# Fitting a helical minibinder to a TetR-like domain

A surface that mixes oily and charged side chains sets a binder two tasks. Nonpolar groups need partners of the right shape, while any polar group that loses its water needs something else to bond with. Our target, a TetR-like C-terminal domain-containing protein from an uncultured Subdoligranulum species, presents such a mixture on its helices.

Target sequence: MDFLEENQGMVRTILNSNGKTVVLGVLNEQLEWDMKQHFRTAAQAGANPRQDPELLAVLYSGAVINCAQWWLTRGSRMTKEQVVDQFALLVQRL

The 88-residue starting binder: PVSIVFIYVLANLEVLLMLFDPPDDDEVERLIDRYVDWDDEELDAMLRRAERRLRRARDAISEEQFERVYRMLRAIRRRRRRRRRRRA

Predicted complex (target, then binder):
């Protein structure tokens, strides 16, 4: 048992990484729904009149979830700030 | 063409990242500075959504992780309210 106690941080990290993936999967539909409502409201106020709010929600929610999942599971070489800054540059170009 | 949509999308990414990798005090100050000029009602609604998402995910994370993230979200809202009072 000393091995498990001494490596509790590592075991918890592995389980939390899998847990993060499951949580992000559950949240994906909620995030997409929230974004759809937000973009519909913005479209009613005149924003992006040539773009479909549902398509925007699918594209942006997918990008956000995939970026978060990648960083939380595989992207440890970059800081959170670096990931957000690069994501922001990409979204500005789109 | 990106002001409101861009900020909203970016803030959702920030909230997701900090829910699962809570920031330290220096990161919290940088986050507050990044969004200090954002509309108060929109940011507060985003933090409330983050709390709801955390509670729905409670069974998938450890009790220690839940407690840490929950307290961090509350501290961010409190520090932002204090900063706004000093500016007003």
């Amino acid at each position: 048992m000393d091995f498990l106690e001494e490596n509790q941080g590592m075991v918890r990290t592995i389980l939390n990484s899998n847990g993060k993936t499951v949580v992000l999967g559950v949240l994906n539909e909620q995030l997409e729904w929230d974004m759809k409502q937000h973009f519909r409201t913005a479209a009613q106020a005149g924003a992006n009149p040539r773009q479909d709010p549902e398509l925007l929600a699918v594209l942006y929610s997918g990008a956000v979830i995939n970026c978060a999942q990648w960083w939380l599971t595989r992207g440890s070489r970059m800081t959170k700030e670096q990931v957000v800054d690069q994501f922001a540059l990409l979204v500005q170009r789109l | 063409p990106v002001s409101i949509v861009f900020i909203y999308v970016l803030a959702n990414l920030e909230v997701l990242l900090m829910l699962f990798d809570p920031p330290d005090d220096d990161e919290v100050e940088r986050l507050i500075d990044r969004y200090v000029d954002w509309d108060d009602e929109e940011l507060d609604a985003m933090l409330r959504r983050a709390e709801r998402r955390l509670r729905r995910a409670r069974d998938a994370i450890s009790e220690e992780q839940f407690e840490r993230v929950y307290r961090m979200l509350r501290a961010i809202r409190r520090r932002r309210r204090r900063r706004r009072r000093r500016r007003a």

The binder's first helix lies along mostly nonpolar target residues, while its second and third helices supply salt bridges. Each variant is built on the best design up to that point, called the template. All structures and outcomes here are model predictions, and experiments could disagree.

## 1. L17->R/R56->G

Binder L17 rests against target A68, W71 and K80, and binder R56 against target Q30. With both replacements in place, the binder is predicted to fall far short of the template.

No reliable complex emerges. Arginine may be a poor fit between nonpolar groups and a lysine, though glycine could also weaken the third helix.

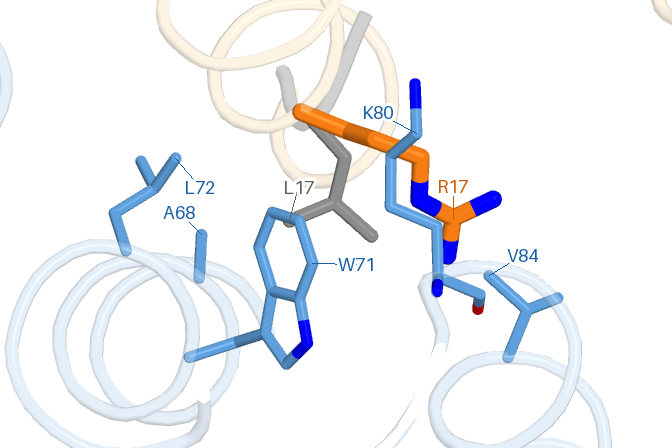
L17->R overlaid on the template's pose near target A68, W71 and K80, with the old side chain gray, the new one orange and target residues blue. Each close-up shows one of several predicted models, with close polar atoms joined by dashes; the description keeps to bonds found in a majority of the models.

## 2. L16->V/R30->Q

Binder L16 touches target L24, L27, I65 and A68, while binder R30 forms a salt bridge with target E81. Modelled with the target, this variant seems to bind about as well as the template, which stays.

Valine only grazes its surroundings, and glutamine gives up the bridge. New contacts from binder L19 to target L27 and binder R49 to target D34 may compensate.

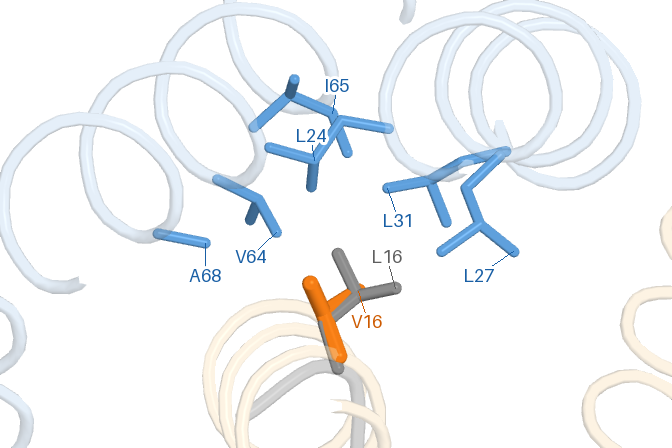
L16->V among target L24, L27, I65 and A68.

## 3. Y8->S/L17->Q/E64->W/Q65->H

Binder Y8 lies against target M35 and H38, and binder L17 beside target W71. In the binder's fourth helix, E64 has no lasting contact and Q65 just brushes target N16. If these replacements are made, the binder is expected to bind far worse.

Its placement becomes uncertain. Stripping nonpolar surface from two interface positions on the first helix is a plausible cause.

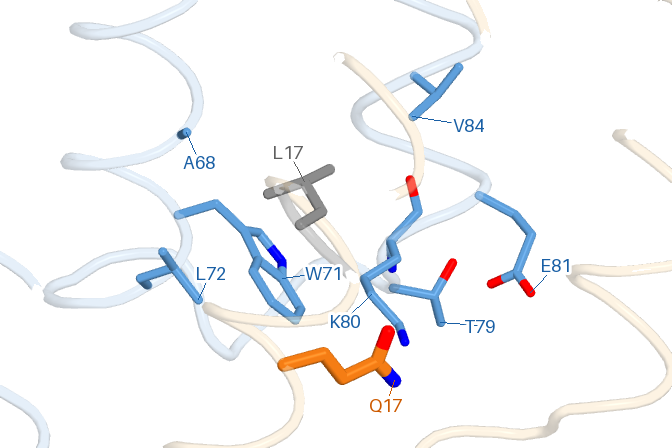
L17->Q overlaid on the template's pose near target A68, W71 and K80.

## 4. F20->I/D21->S/E27->L/S62->Q

Binder F20 meets target K20, V23, L24 and L72. Binder D21 and E27 both form salt bridges with target K80, while binder S62 has no steady partner. With these replacements, the modelled binder appears to underperform the template badly.

There is no dependable structure to inspect, but removing both acidic partners of target K80 could be costly.

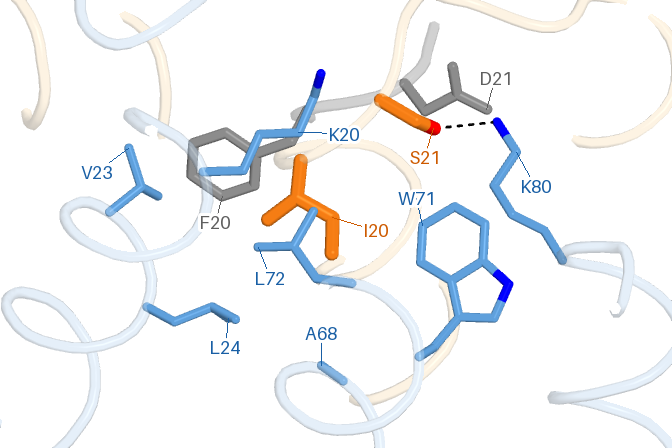
F20->I/D21->S near target K20, V23, L24, W71 and K80.

## 5. N12->Q/R53->Y

Binder N12 sits against target L31 and M35. Binder R53 touches target L27 and pairs with target D34. This variant is predicted to be a far stronger binder, and it becomes the template.

Glutamine, one methylene longer than asparagine, hydrogen-bonds to the backbone of target L27 and touches L31 and V64. Tyrosine lies against target Q30 and hydrogen-bonds to D34. Both seem to combine packing with a satisfied polar group, although their contributions cannot be separated.

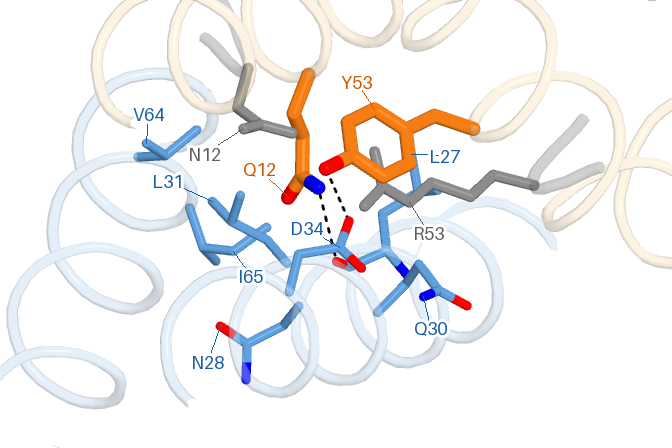
N12->Q/R53->Y with target L27, Q30, L31, D34 and V64.

## 6. F6->W/L16->K/F20->Q/D21->L

Binder F6 covers target A88, V91 and Q92. Binder L16 and F20 face the nonpolar stretch around target V23 and L24, and binder D21 holds target K80. If all four are replaced, predicted binding is far worse.

The model finds no convincing arrangement. Lysine and glutamine would bring polar groups into an oily patch, while leucine cannot make a salt bridge, so several causes are possible.

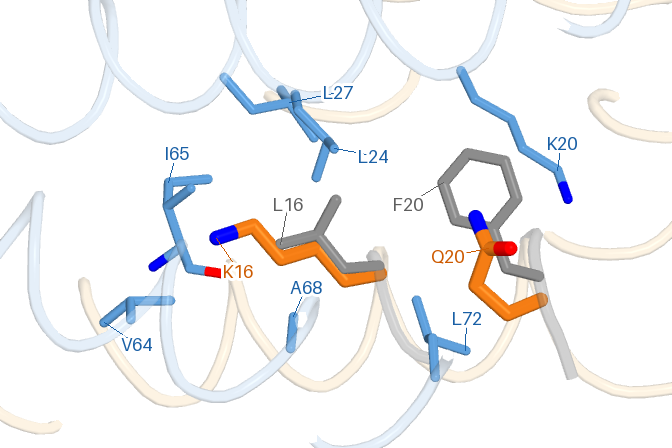
L16->K/F20->Q overlaid on the template's pose near target L24, L27, A68 and L72.

## 7. V5->I/L16->M/L17->M/F20->Y

Binder V5 touches target M35, F39 and Y60. Further along, binder L16 meets target L24, L27 and A68, binder L17 meets W71 and K80, and binder F20 meets K20, V23 and L72. With these replacements, the binder is predicted to trail the template by a wide margin.

Isoleucine adds target H38, and the methionines keep the old partners. Tyrosine loses target L72, and binder F6 loses target V91 and Q92. Such modest shifts do not fully explain so large a drop.

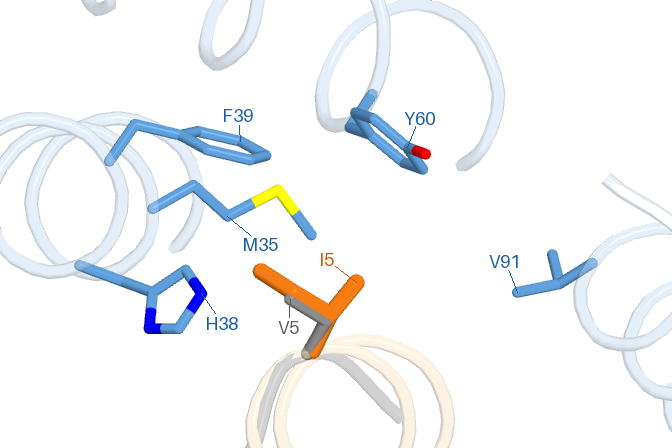
V5->I beside target M35, H38, F39 and Y60.

## 8. F6->I/D21->Q/R49->M/Y53->S

Binder F6 contacts target A88, V91 and Q92, and binder D21 pairs with target K80. Binder R49 and Y53 engage target D34 through a salt bridge and a hydrogen bond, respectively. In the modelled complex, this variant is seemingly a weaker binder.

Isoleucine loses target A88. Glutamine keeps a backbone hydrogen bond to target K80 but not the salt bridge, and neither methionine nor serine bonds to target D34. The lost polar partnerships probably contribute.

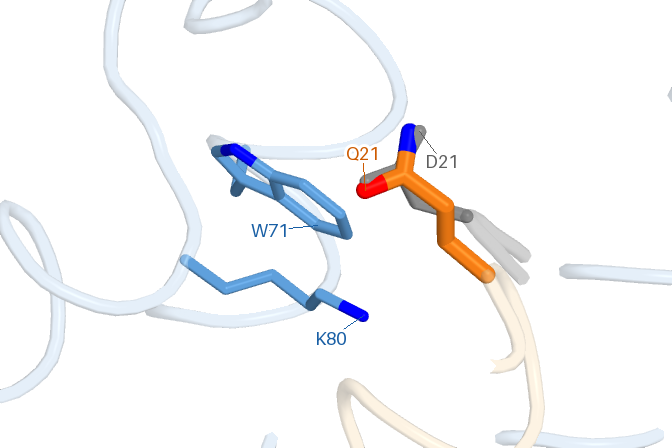
D21->Q beside target W71 and K80, with the old binder overlaid on the new pose.

## 9. L13->N/L16->A/R34->Y/Y53->F

Binder L13 nestles among target V64, A68, V84 and F87, with binder L16 nearby against target L24 and L27. Binder R34 pairs with target D85, and binder Y53 bonds to target D34. If these replacements are made, the binder is expected to bind much worse.

The binding geometry is left unresolved. Asparagine and alanine would thin the nonpolar center of the interface, while the aromatic replacements remove a charge and a hydroxyl that served target aspartates.

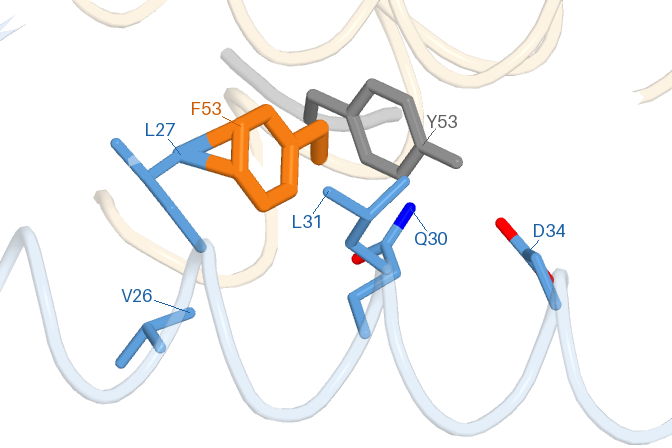
Y53->F near target Q30, L31 and D34.

## 10. L16->M/L17->V

Binder L16 contacts target L24, L27 and A68, and binder L17 contacts target W71 and K80. With this pair of replacements, the binder appears in prediction to underperform the template.

Both new residues keep the same partners, so direct contacts explain little. Binder F6 does lose target A88, and binder R56 loses target V26, perhaps because altered side-chain shapes nudge the whole binder.

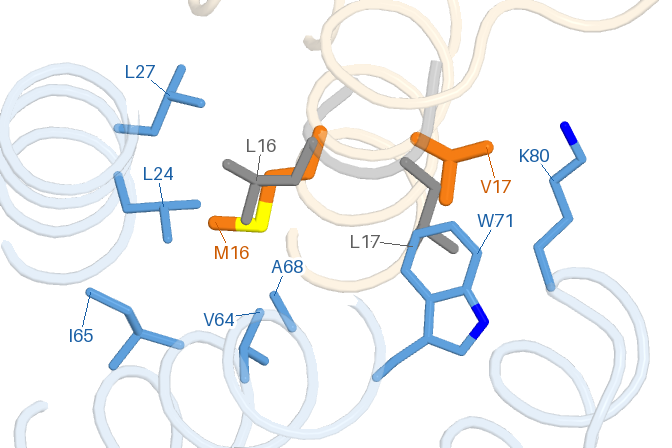
L16->M/L17->V against target L24, L27, A68, W71 and K80.

## 11. F6->Y/L19->K/D21->M/A60->R

Binder F6 lies over target A88, V91 and Q92, and binder D21 pairs with target K80. Binder L19 skims target V23, while binder A60 touches target V22. This variant is modelled as a far weaker binder.

No trustworthy complex is found. It puts positive charges beside target valines and removes an acidic partner of K80, either of which might hurt.

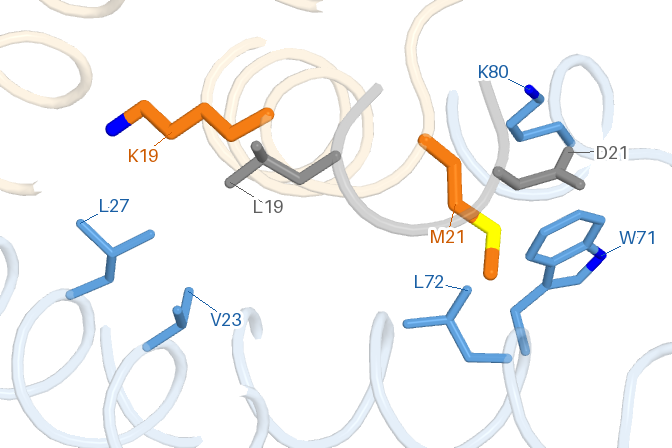
L19->K/D21->M overlaid on the template's pose near target V23, W71 and K80.

## 12. Q12->V/F20->M/E27->Y/R56->D

Binder Q12 bonds to the backbone of target L27, and binder F20 touches target K20, V23 and L72. Binder E27 pairs with target K80, and binder R56 rests on target V26 and Q30. If these replacements are made, computed binding is far worse.

Methionine fits against target K20, L24, A68 and L72. However, valine loses the hydrogen bond, tyrosine loses the salt bridge, and aspartate scarcely reaches the target. Those losses may outweigh anything methionine offers.

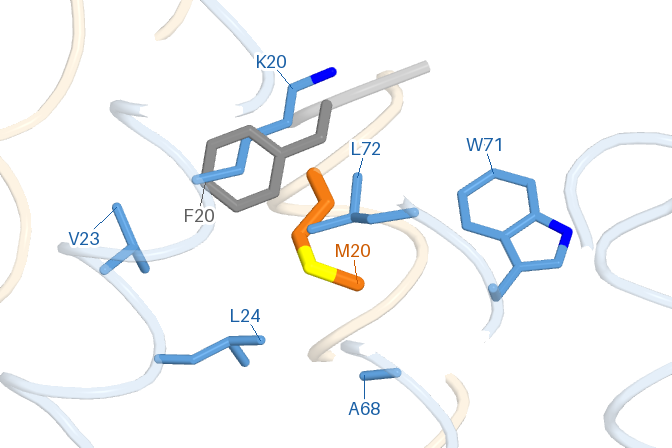
F20->M among target K20, L24, A68 and L72.

## 13. V5->L/V9->L/F20->L/A60->L

Binder V5 touches target M35, F39 and Y60, and binder V9 touches target V64 and F87. Binder F20 meets target K20, V23 and L72, and binder A60 meets target V22. With leucine at all four positions, the binder is predicted to outbind the template, and it takes over that role.

On the binder, L5 keeps target F39 and Y60, while L9 reaches M35, Y60, F87 and V91. Binder L20 touches target L24 and L27 and makes a backbone hydrogen bond with K20, and binder L60 spans target V22, V23 and V26.

Fuller nonpolar packing is a likely reason, and leucine also favors helices more than valine does. The gain comes even though binder Q12 loses its hydrogen bond.

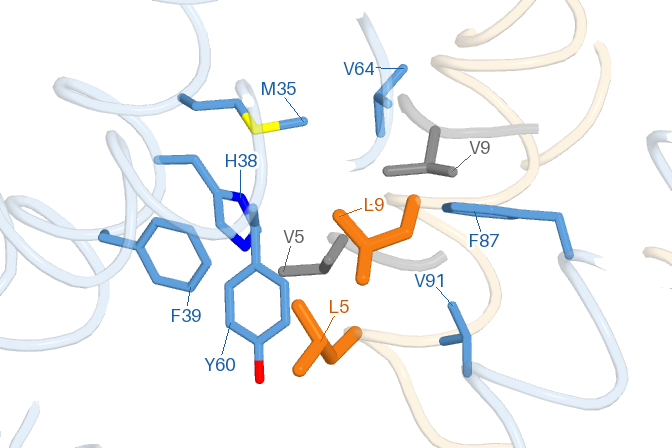
V5->L/V9->L against target M35, F39, Y60, F87 and V91.

## 14. R48->A/A57->I

Binder R48 has no persistent contact, and binder A57 only grazes target V23 and V26. Modelled in complex, this variant is seemingly no different as a binder, so the template stays.

Isoleucine settles against target V23, V26 and L27, but binder Y53 loses target L31. The gain and loss may roughly cancel.

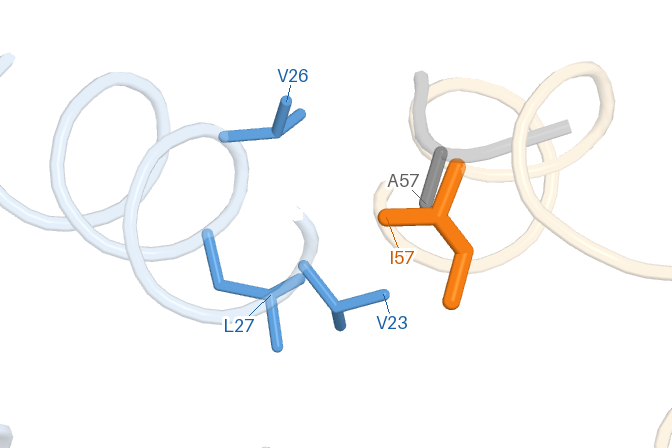
A57->I beside target V23, V26 and L27.

## 15. R34->V/R52->M

Binder R34 pairs with target D85, touches V84 and hydrogen-bonds to the backbone of E81. Binder R52 forms a salt bridge with target D34. If both are replaced, the binder is predicted to bind far worse.

Valine makes no lasting contact, and methionine lies against target Q30 instead. Both target aspartates lose an arginine partner, which probably matters, though the pair cannot show which loss costs more.

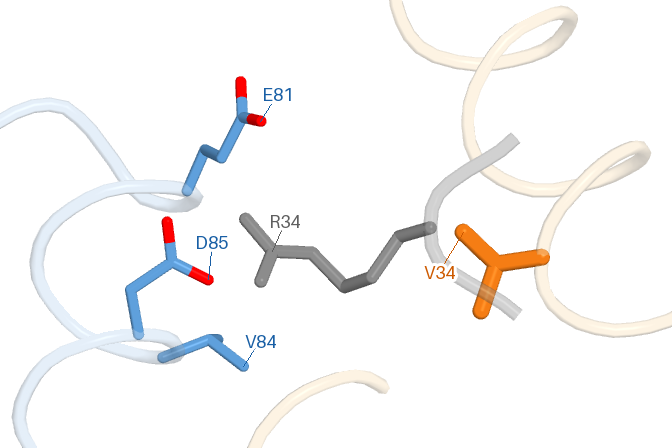
R34->V near target E81, V84 and D85.

## 16. V2->M/Y8->L/D39->S/A57->I

Binder V2 and D39 sit in loops without steady target contacts. Binder Y8 touches target M35 and H38, and binder A57 skims target V23 and V26. With these replacements, the modelled binder appears to outbind the template, and all four are kept.

Leucine retains tyrosine's partners, isoleucine again meets target V23, V26 and L27, and the loop residues stay clear. Binder I4 and L5 gain target H38, and binder Q12 bonds to the backbone of target L31. Since A57->I brings no net gain in variant 14, a better-seated first helix may contribute, but no replacement is isolated.

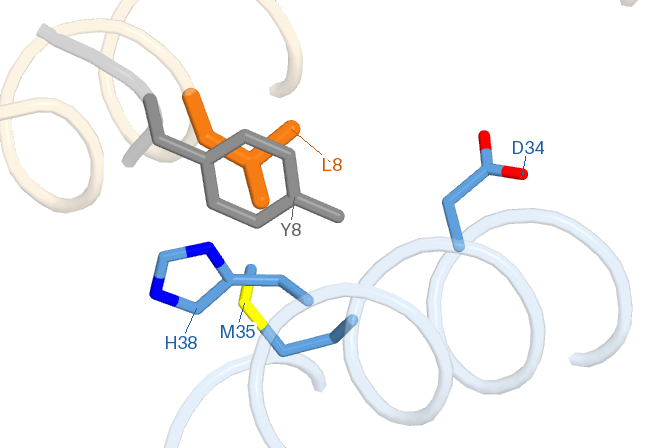
Y8->L near target D34, M35 and H38.

## What this target wants

The best design combines the replacements from variants 5, 13 and 16. It is predicted to bind far better than the starting design, with a confidently modelled interface.

Final sequence: PMSILFILLLAQLEVLLMLLDPPDDDEVERLIDRYVDWSDEELDAMLRRAERYLRRIRDLISEEQFERVYRMLRAIRRRRRRRRRRRA

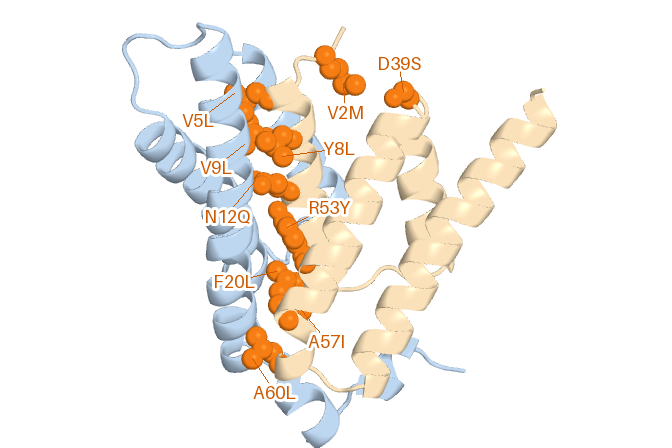
The final complex, with the target pale blue, the binder pale orange and side chains that differ from the start as orange spheres.

The predictions favor a continuous nonpolar face on the binder's first helix: leucines at 5, 8, 9, 10, 13, 16, 17 and 20, with phenylalanine at 6. Binder I57 and L60 extend that coverage over target V22, V23 and V26. Shape seems to matter as well as oiliness, since every variant replacing binder L17 fares worse, even with methionine or valine. Most replacements come in groups, so these preferences are inferences.

Among polar residues, the predictions favor glutamine at binder position 12, within reach of the target backbone, and tyrosine at 53, bonding to target D34. They also favor keeping binder D21 and E27 against target K80, binder R34 against target D85, and binder R49 and R52 near target D34. The bridge from binder R30 appears more dispensable.

What the predictions disfavor is putting charged or small polar side chains into the leucine face, or trading away the partners of target K80, D85 and D34 for uncharged residues that cannot pair with them.